# Designing a Nanobody Interface Against a DUF402 Domain-Containing Protein

The target is a DUF402 domain-containing protein from Actinomycetota, and the binder is a nanobody.

Target sequence: MASETVRVVYTKYDGSAHRDYPARRLNEDDLGIWVGVTRGTTSVYHGQPSVEQIPFVLLIPHRAWWTGMFNPPPRTSEVYCDITTPARWEGDTVHIIDLDLDVSRRRDSGLIELRDEDEFEDHRVRFGYPDELVTEARAASRRLLVALGDGTEPFASAYREWLSTVAG

Starting nanobody sequence: QVQLQESGGGLVQPGGSLRLSCAASGSVSSINRRGWYRQAPGKQREQVATILKNGLTFYADSVKGRFTISRDNAKNTVYLQMNSLKPEDTAVYYCNALQPVRGSGSTESWGQGTQVTVSS

Co-folded model of the target and the binder:
């Protein structure tokens, strides 16, 4: 039986810490594993702890090159996707390598943006990203730029079921 | 502070096989990437194969289907199985590790290299 509590660990390609937080397992479907983070959860960002003031849900796909964060009001980013390597589970801990690029959708406007291309290019050179990894990261970003706005699930509405379980 | 030691290089006929080994010692728990590079005379060093801490692997196009990177975590050793070797594979092969360091940043560790020569 899978644990109700999981640990979500993002690192950069060189292994340096990025994000680290506990989450509650919500569901598993064909896309991946859904986890929730409630208000009051302590998370670590670049080694700095902070308390989450706004809950969220994260979809950790089984095979895709991204993770999807879904946010309630008042957060302006309704959907925030990090481009990553496919997730790797070790027991109840998931390890995710962040590849710098982000694709997000704004709540009020529906604007979809790709961000941090400069950081991606810097790390590509400095860390020696393999060509295949670069290809996959760019393909995932292009796919998300379309999928966040064209009615593709789970980005259209399916996430709302899970988001309602952590809102509070 | 990781030390890397390659072994397994040598002279082999076209179509033959070799297995390279790279043993790591020192601060190995923080290594996020291990890999093999090669440098032929007069050419730039190129990535050949990479294995990440999470188990993902990547290969240069020129070696896909012929070379396989693998690891034995208990021995802190990474292997490169090289099959169907061609004269174009002749190079010094280096193993490499990437890890973070305190105070923001990262470092690469390199082995001294092992010669692979493919000739009839």
């Amino acid at each position: 039986m899978a644990s109700e509590t999981v640990r979500v660990v993002y690192t950069k390609y060189d292994g340096s810490a990025h994000r680290d937080y506990p989450a509650r397992r919500l569901n598993e479907d064909d896309l991946g594993i859904w986890v929730g983070v409630t208000r009051g959860t302590t998370s670590v960002y670049h080694g700095q702890p902070s308390v989450e003031q706004i809950p969220f849900v994260l979809l950790i796909p089984h095979r895709a090159w991204w993770t999807g964060m879904f946010n309630p009001p008042p957060r302006t980013s309704e959907v925030y996707c990090d481009i990553t390597t496919p997730a790797r589970w070790e027991g109840d801990t998931v390890h995710i390598i962040d590849l710098d690029l982000d694709v997000s959708r704004r709540r009020d406007s529906g604007l979809i943006e790709l961000r941090d291309e400069d950081e991606f290019e810097d790390h590509r050179v400095r860390f020696g990203y393999p060509d295949e990894l670069v290809t996959e990261a760019r393909a995932a970003s292009r796919r998300l730029l379309v999928a966040l706005g064209d009615g593709t699930e789970p980005f259209a509405s399916a996430y709302r079921e899970w988001l309602s379980t952590v809102a509070g | 502070q990781v030390q890397l030691q390659e072994s397994g290089g040598g002279l082999v006929q076209p179509g033959g096989s070799l297995r390279l080994s790279c043993a790591a010692s020192g601060s190995v728990s923080s290594i996020n990437r291990r890999g093999w590079y090669r440098q032929a005379p007069g050419k730039q060093r190129e990535q050949v194969a990479t294995i990440l801490k999470n188990g993902l692997t990547f290969y240069a196009d020129s070696v896909k289907g012929r070379f396989t990177i693998s690891r034995d975590n208990a021995k802190n050793t990474v292997y490169l199985q090289m099959n169907s070797l061609k004269p174009e594979d002749t190079a010094v092969y280096y193993c490499n590790a990437l890890q973070p360091v305190r105070g923001s940043g990262s470092t690469e560790s390199w082995g001294q290299g092992t010669q692979v020569t493919v000739s009839s």

Every structure and ranking below is computed rather than measured, so real binding could turn out differently.

## CDR2: positions 50 and 56

The first design carries Thr50→Ile + Leu56→Tyr, both in CDR2. In the starting nanobody, Thr50 rests against the target's Pro130, and Leu56 makes a single contact, with the target's Thr85.

This design ranks better than the start and becomes the working design. Tyr56 now hydrogen-bonds to the target's Thr85 and, through its side chain, to the backbone of Pro86. It also lies against Thr85, Arg88 and Ile97. Ile50 sits against the target's Tyr13 instead of Pro130. The whole nanobody shifts a little: Arg33 and Gln47 gain hydrogen bonds to Tyr13, while Asn32 loses its own. A likely reason for the gain is that tyrosine offers both an aromatic face and a polar group where leucine offered only a small greasy surface. The two substitutions arrive together, however, so neither can be given the credit alone.

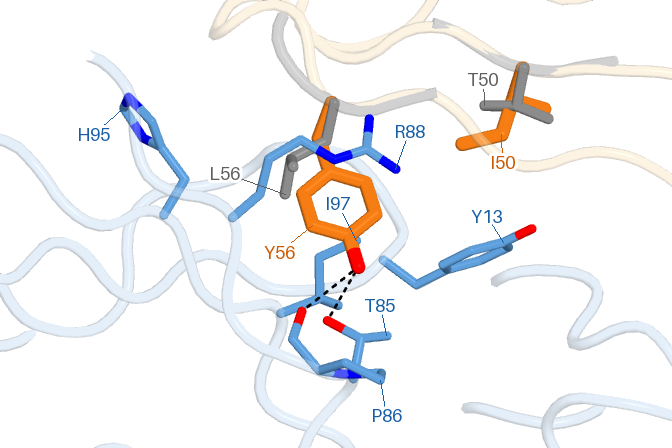
Leu56→Tyr and Thr50→Ile, with the old binder laid onto the new pose; old side chains are gray, new ones orange, and target residues, including Tyr13, Thr85, Pro86 and Arg88, blue. Here and below, any dashes link polar atoms that lie close in one sampled model; some don't hold up in repeat predictions, and the text doesn't count them.

## CDR1 position 33 and its surroundings

The next design tries Arg33→Lys + Leu52→Tyr. Arg33, in CDR1, hydrogen-bonds through its side chain to the backbones of the target's Tyr13 and Phe127, and lies along Tyr13 and Asp14. Leu52, in CDR2, touches the target's Gly15 and Ile97.

The pair is predicted to weaken binding by a large margin, and the working design stands. No reliable placement of the nanobody comes out of the prediction, so there are no new contacts to read. Tyrosine is much bulkier than leucine and lysine is a different shape from arginine, but this design cannot say which change matters.

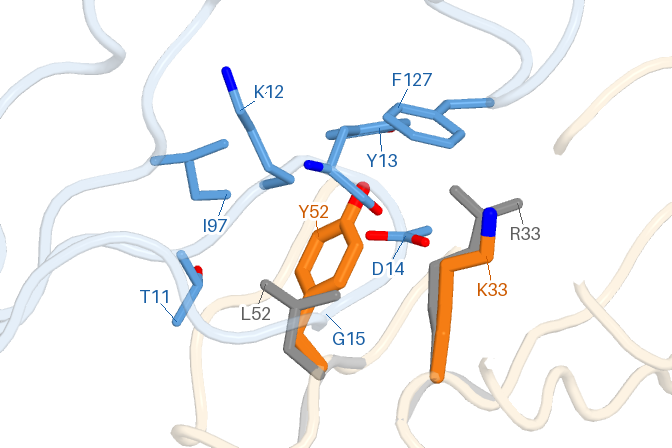
Leu52→Tyr and Arg33→Lys, with the variant laid onto the earlier design's pose, near target residues Tyr13, Asp14, Gly15, Ile97 and Phe127.

Now consider Phe58→Val + Ser106→Arg. Phe58, at the far end of CDR2, is a broad hydrophobic contact: it touches the target's Tyr13, Trp65, Pro130 and Leu133. Ser106, in CDR3, hydrogen-bonds to the target's Asp14.

This design ranks far worse, and the working design is kept. Again the predicted complex is too uncertain to show where the new side chains go. Valine is smaller than phenylalanine and has no ring, so it probably covers less of that greasy patch. Arginine has the opposite charge to Asp14, so charge gives no obvious objection to it, but its size may. The two effects remain tangled.

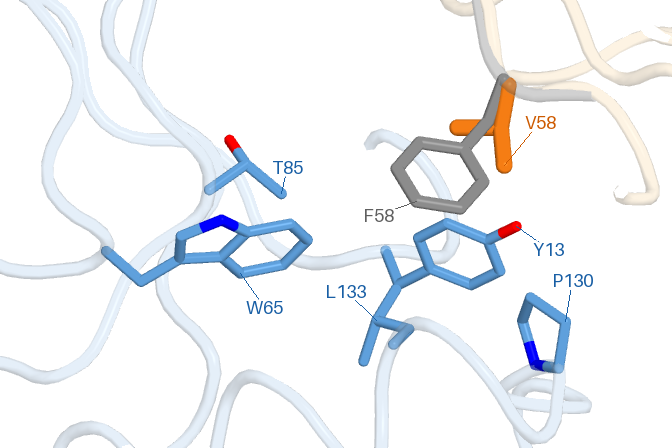
Phe58→Val, with the variant laid onto the earlier design's pose, near target residues Tyr13, Trp65, Thr85, Pro130 and Leu133.

The following design makes Arg33→Lys alone. The arginine still holds the backbones of the target's Tyr13 and Phe127 and lies against Tyr13 and Asp14. Lysine keeps the positive charge, so the question is whether charge is enough.

In this setting it is not: the substitution is predicted to impair binding severely, and the working design does not change. The nanobody has no trustworthy docked position. Because this is a single change, the result belongs to position 33. Lysine has a smaller polar group than arginine, and may be less able to hold two backbone sites at once. The result also shows that lysine could have been enough to sink the earlier pair with Tyr52, though it does not clear Tyr52.

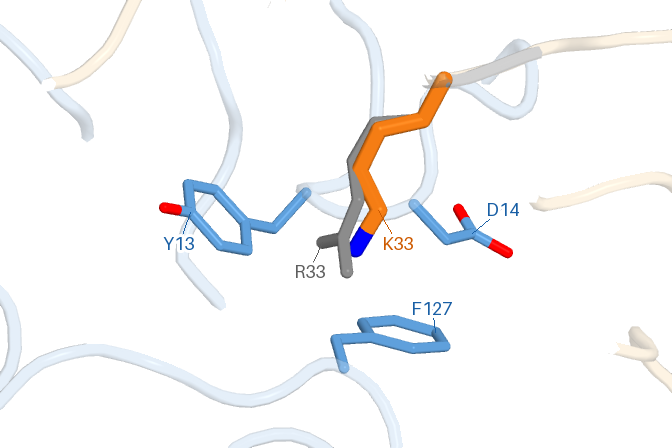
Arg33→Lys, with the variant laid onto the earlier design's pose, near target residues Tyr13, Asp14 and Phe127.

Arg33→Ser + Tyr56→Gly comes next. It removes two large side chains: the arginine just described, and the tyrosine that hydrogen-bonds to the target's Thr85 and the backbone of Pro86 while covering Thr85, Arg88 and Ile97.

Binding is predicted to weaken greatly, and the design is set aside. The prediction offers no dependable contacts for either new residue. Serine is short and uncharged, and glycine has no side chain at all, so the loss of both anchors is a reasonable explanation. How much each contributes is unknown.

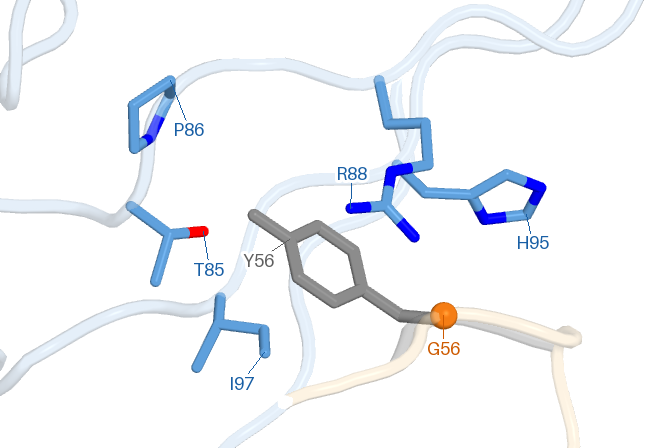
Tyr56→Gly, with the variant laid onto the earlier design's pose, near target residues Thr85, Pro86, Arg88, His95 and Ile97.

The next design pairs Arg33→Phe + Asn54→Thr. Asn54 is at the tip of CDR2, where it hydrogen-bonds to the target's His95 and lies against it. Phenylalanine at 33 would bring an aromatic ring near the target's Tyr13, but no charge.

It ranks far worse, leaving the working design in place, and once more the docked arrangement is not resolved with any confidence. Phenylalanine cannot form the side-chain hydrogen bonds that arginine makes to the target's backbone, which may be part of the problem. The contribution of Thr54 cannot be separated out.

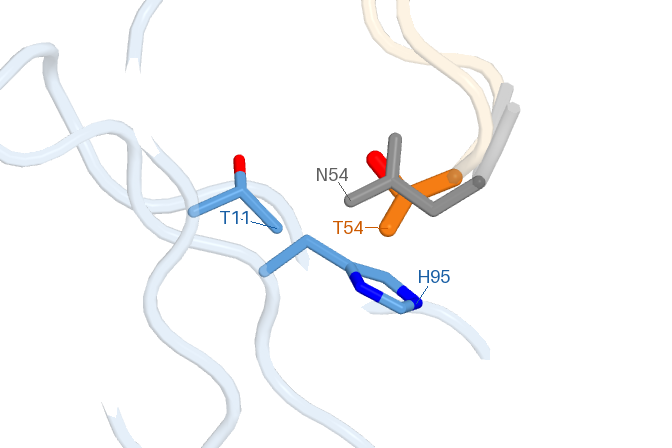
Asn54→Thr, with the variant laid onto the earlier design's pose, near target residues Thr11 and His95.

## The tip of CDR2: position 54

Asn54→Leu + Tyr56→Leu puts two greasy side chains at the tip. Asn54 starts with its hydrogen bond to the target's His95, and Tyr56 with its hydrogen bonds and its contacts along Thr85, Arg88 and Ile97.

The design ranks about level with the working design, which is therefore retained. Leu54 reaches the target's Arg88 as well as His95, while Leu56 keeps only Thr85. The pose moves too: Asn32 regains a hydrogen bond to the backbone of the target's Tyr13, and Arg33 gives one up. One reading is that the wider contact at 54 offsets what is lost at 56, but the pairing leaves this open.

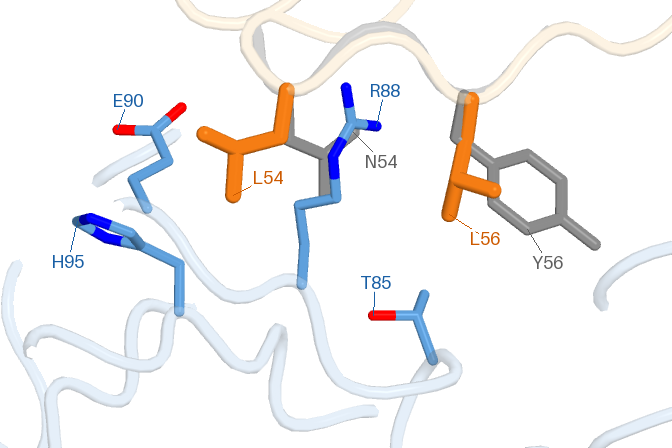
Tyr56→Leu and Asn54→Leu, with the old binder laid onto the new pose, near target residues Thr85, Arg88, Glu90 and His95.

Asn54→Phe then tests position 54 by itself, with Tyr56 intact. The residue being replaced is the small polar one that bonds to the target's His95.

This substitution is predicted to strengthen binding by a large margin, and it gives the new working design. Phe54 spreads over the target's Arg88, Glu90 and His95. Elsewhere, Asn32 hydrogen-bonds to the backbone of Tyr13 and touches Asp14, and Gln47 meets Pro130, while Arg33 loses its bond to Tyr13. A large aromatic ring can lie against the flat ring of histidine and the long side chain of arginine, and that added surface probably outweighs the lost hydrogen bond.

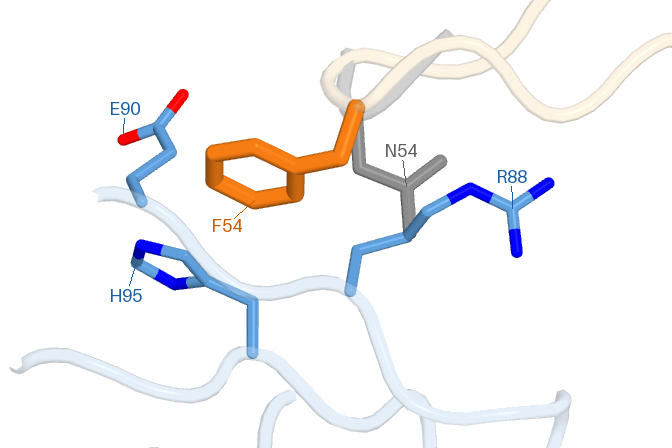
Asn54→Phe, with the old binder laid onto the new pose, near target residues Arg88, Glu90 and His95.

## Position 33 again, with position 55

With Phe54 in place, Arg33→Lys + Gly55→Glu returns to a familiar substitution. Arg33 now lies against the target's Tyr13 and hydrogen-bonds to the backbone of Phe127. Gly55, beside the CDR2 tip, has no lasting contact with the target.

The pair ranks better and is carried forward as the working design. Lys33 keeps its contact with Tyr13 but loses the bond to Phe127, and Glu55 still finds no steady partner. The contacts therefore do not explain the gain. The lesson is about context: lysine at 33 fails in the earlier design yet is accepted here, whether because of Phe54, Glu55 or both.

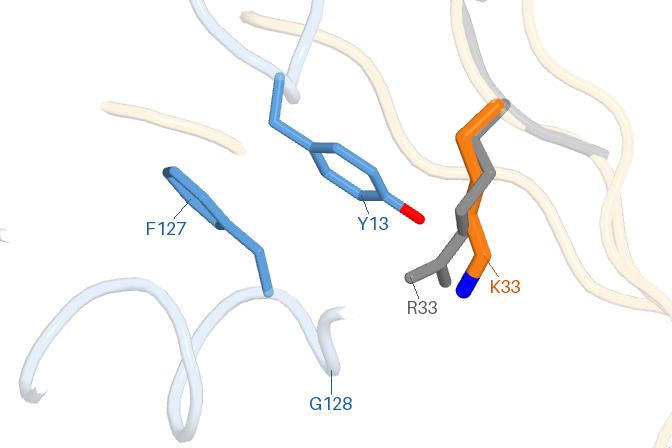
Arg33→Lys near target residues Tyr13, Phe127 and Gly128.

## The aromatic pair: positions 54 and 56

Phe54→Leu + Thr57→Ala trims the tip. Phe54 covers the target's Arg88, Glu90 and His95, and its backbone hydrogen-bonds to Arg88. Thr57 only grazes the target's Glu132.

The design ranks worse, so Phe54 and Thr57 stay. Leu54 keeps the backbone hydrogen bond and touches Arg88 and His95, but no longer reaches Glu90. Ala57 has no steady contact, and Gln47 also loses Pro130. Leucine's smaller, non-aromatic side chain is the likelier cause, since Thr57 had little contact to lose, but the pair does not prove it.

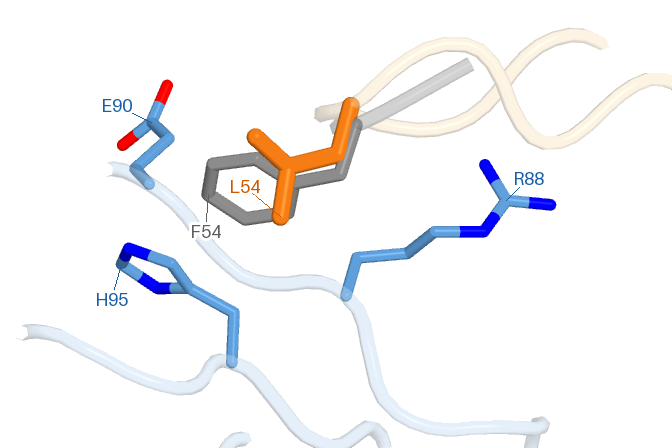
Phe54→Leu near target residues Arg88, Glu90 and His95.

Phe54→Ser + Tyr56→Met changes both aromatic residues at once. Tyr56 at this stage hydrogen-bonds to the target's Thr85 and the backbone of Pro86, and also lies against Arg88 and Ile97.

Binding is predicted to be impaired severely, and the working design remains as it was. Ser54 has only a marginal contact with the target's Arg88. Met56 touches Trp65, Thr85 and Pro86 but makes no hydrogen bond and leaves Arg88 and Ile97. Serine is too small to replace the ring, and methionine lacks tyrosine's polar group, so both changes plausibly hurt.

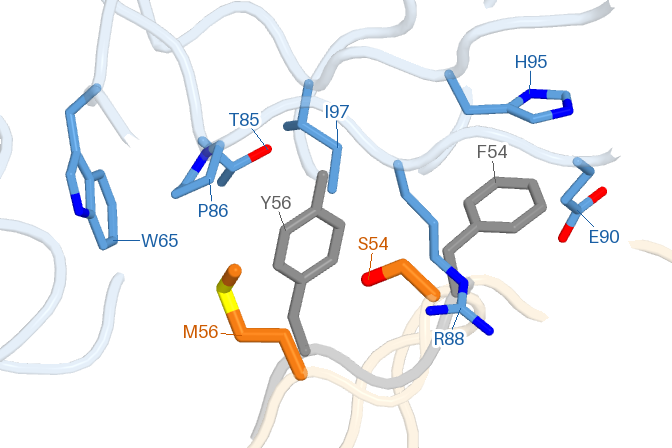
Tyr56→Met and Phe54→Ser near target residues Trp65, Thr85, Pro86, Arg88, Glu90, His95 and Ile97.

## The outer loops: positions 28, 30 and 53

Ser30→Gly + Lys53→Arg moves to residues at the margin. Neither Ser30, in CDR1, nor Lys53, in CDR2, holds a steady contact with the target.

The ranking is essentially unchanged, and the substitutions are not adopted. Gly30 comes just within reach of the target's Asp14, and Arg53 touches nothing lasting. With so little contact before or after, a flat result is unsurprising.

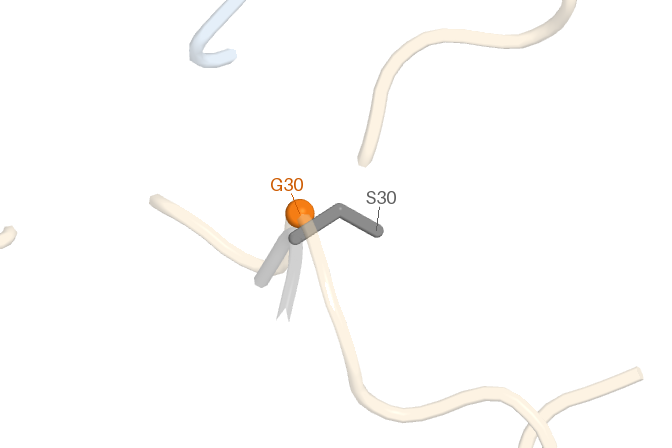
Ser30→Gly, with no target residue close enough to be drawn.

Val28→Thr + Lys53→Arg is similar. Val28, in CDR1, also lacks a steady target contact.

There is no clear change in predicted binding, and the working design carries on. Thr28 and Arg53 both remain without steady contacts, so the added polarity at 28 probably has nothing on the target to act on.

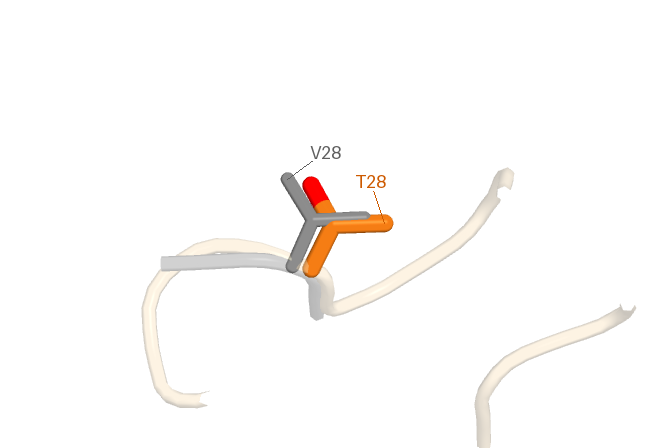
Val28→Thr, with no target residue close enough to be drawn.

## Back to CDR2 position 50

Ile50→Tyr is a single substitution at a residue that now lies against the target's Pro130. Tyrosine serves well at 56, so it is worth asking whether it also suits 50.

It ranks far worse, and Ile50 is kept. No convincing pose is found, so the tyrosine's contacts cannot be described. Its bulk is the probable difficulty: position 50 may lack room for a large ring.

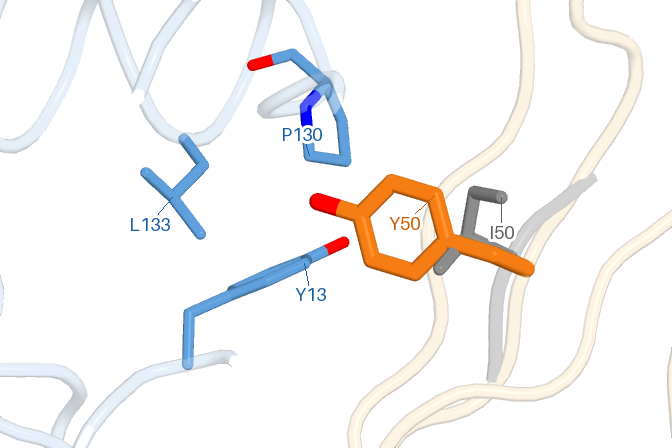
Ile50→Tyr, with the variant laid onto the earlier design's pose, near target residues Tyr13, Pro130 and Leu133.

## The margins of CDR1 and CDR3

Ser30→Gly + Glu108→Asn pairs a CDR1 change with one in CDR3. Neither original residue has a steady contact with the target.

The design ranks about equal to the working design, which is retained. Gly30 skims the target's Asp14 and Gly15, and Asn108 skims Arg126. Lys33 gains a hydrogen bond to the backbone of Phe127 and Ser106 touches Phe127, but Asn32 loses Asp14. These small gains and losses may simply cancel.

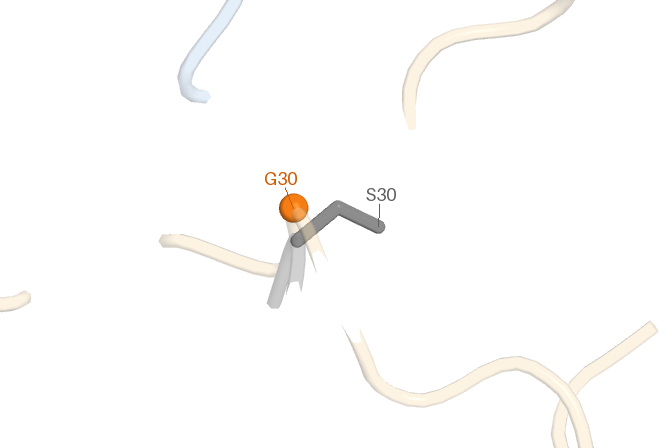
Ser30→Gly, with no target residue close enough to be drawn.

Ser104→Gly alters another CDR3 residue that has no steady partner on the target.

Predicted binding is much the same, and the substitution is not carried forward. Gly104 makes no steady contact either, which fits the flat result.

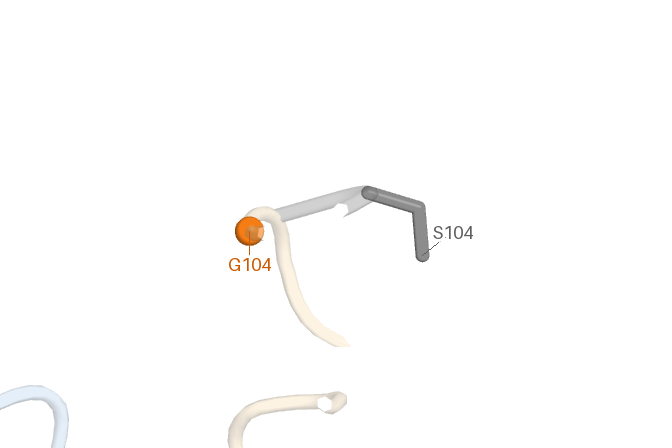
Ser104→Gly, with no target residue close enough to be drawn.

## The best design and what the target wants

The best design overall is the one with Lys33, Ile50, Phe54, Glu55 and Tyr56, and it ranks far better than the start.

Final nanobody sequence: QVQLQESGGGLVQPGGSLRLSCAASGSVSSINKRGWYRQAPGKQREQVAIILKFEYTFYADSVKGRFTISRDNAKNTVYLQMNSLKPEDTAVYYCNALQPVRGSGSTESWGQGTQVTVSS

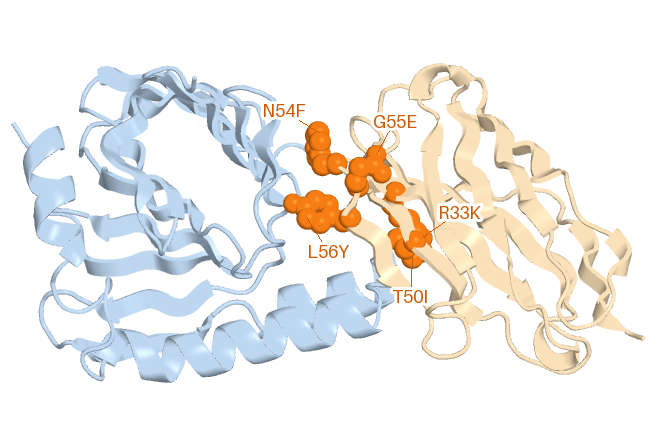
The whole final complex, with the target pale blue, the binder pale orange, and the side chains that differ from the start shown as orange spheres.

The predictions favor a CDR2 that does most of the work. Position 54 wants a large aromatic side chain over the target's Arg88, Glu90 and His95. Phenylalanine clearly beats asparagine there, while leucine and serine rank lower in designs that also change a neighbor. Position 56 appears to suit tyrosine, which combines ring contact with hydrogen bonds to Thr85 and Pro86, although it was never tested alone. Position 50 favors a compact greasy residue such as isoleucine and should not be given tyrosine. Phe58 lies against Trp65, Pro130, Glu132 and Leu133, and is best left aromatic until valine is tested by itself.

Position 33 favors a positive charge near the target's Tyr13, but the choice between arginine and lysine depends on the rest of the design. Serine and phenylalanine fared badly there, each alongside a second change. Asn32, Lys64, Leu98 and Pro100 also touch the target, with Lys64 forming a salt bridge to Glu132. They were never varied, so keeping them is a precaution rather than a tested rule.

Finally, the substitutions tried at 28, 30, 53, 104 and 108 bring no clear predicted gain. Effort is better spent where side chains already meet the target, changing one position at a time when the aim is to learn why.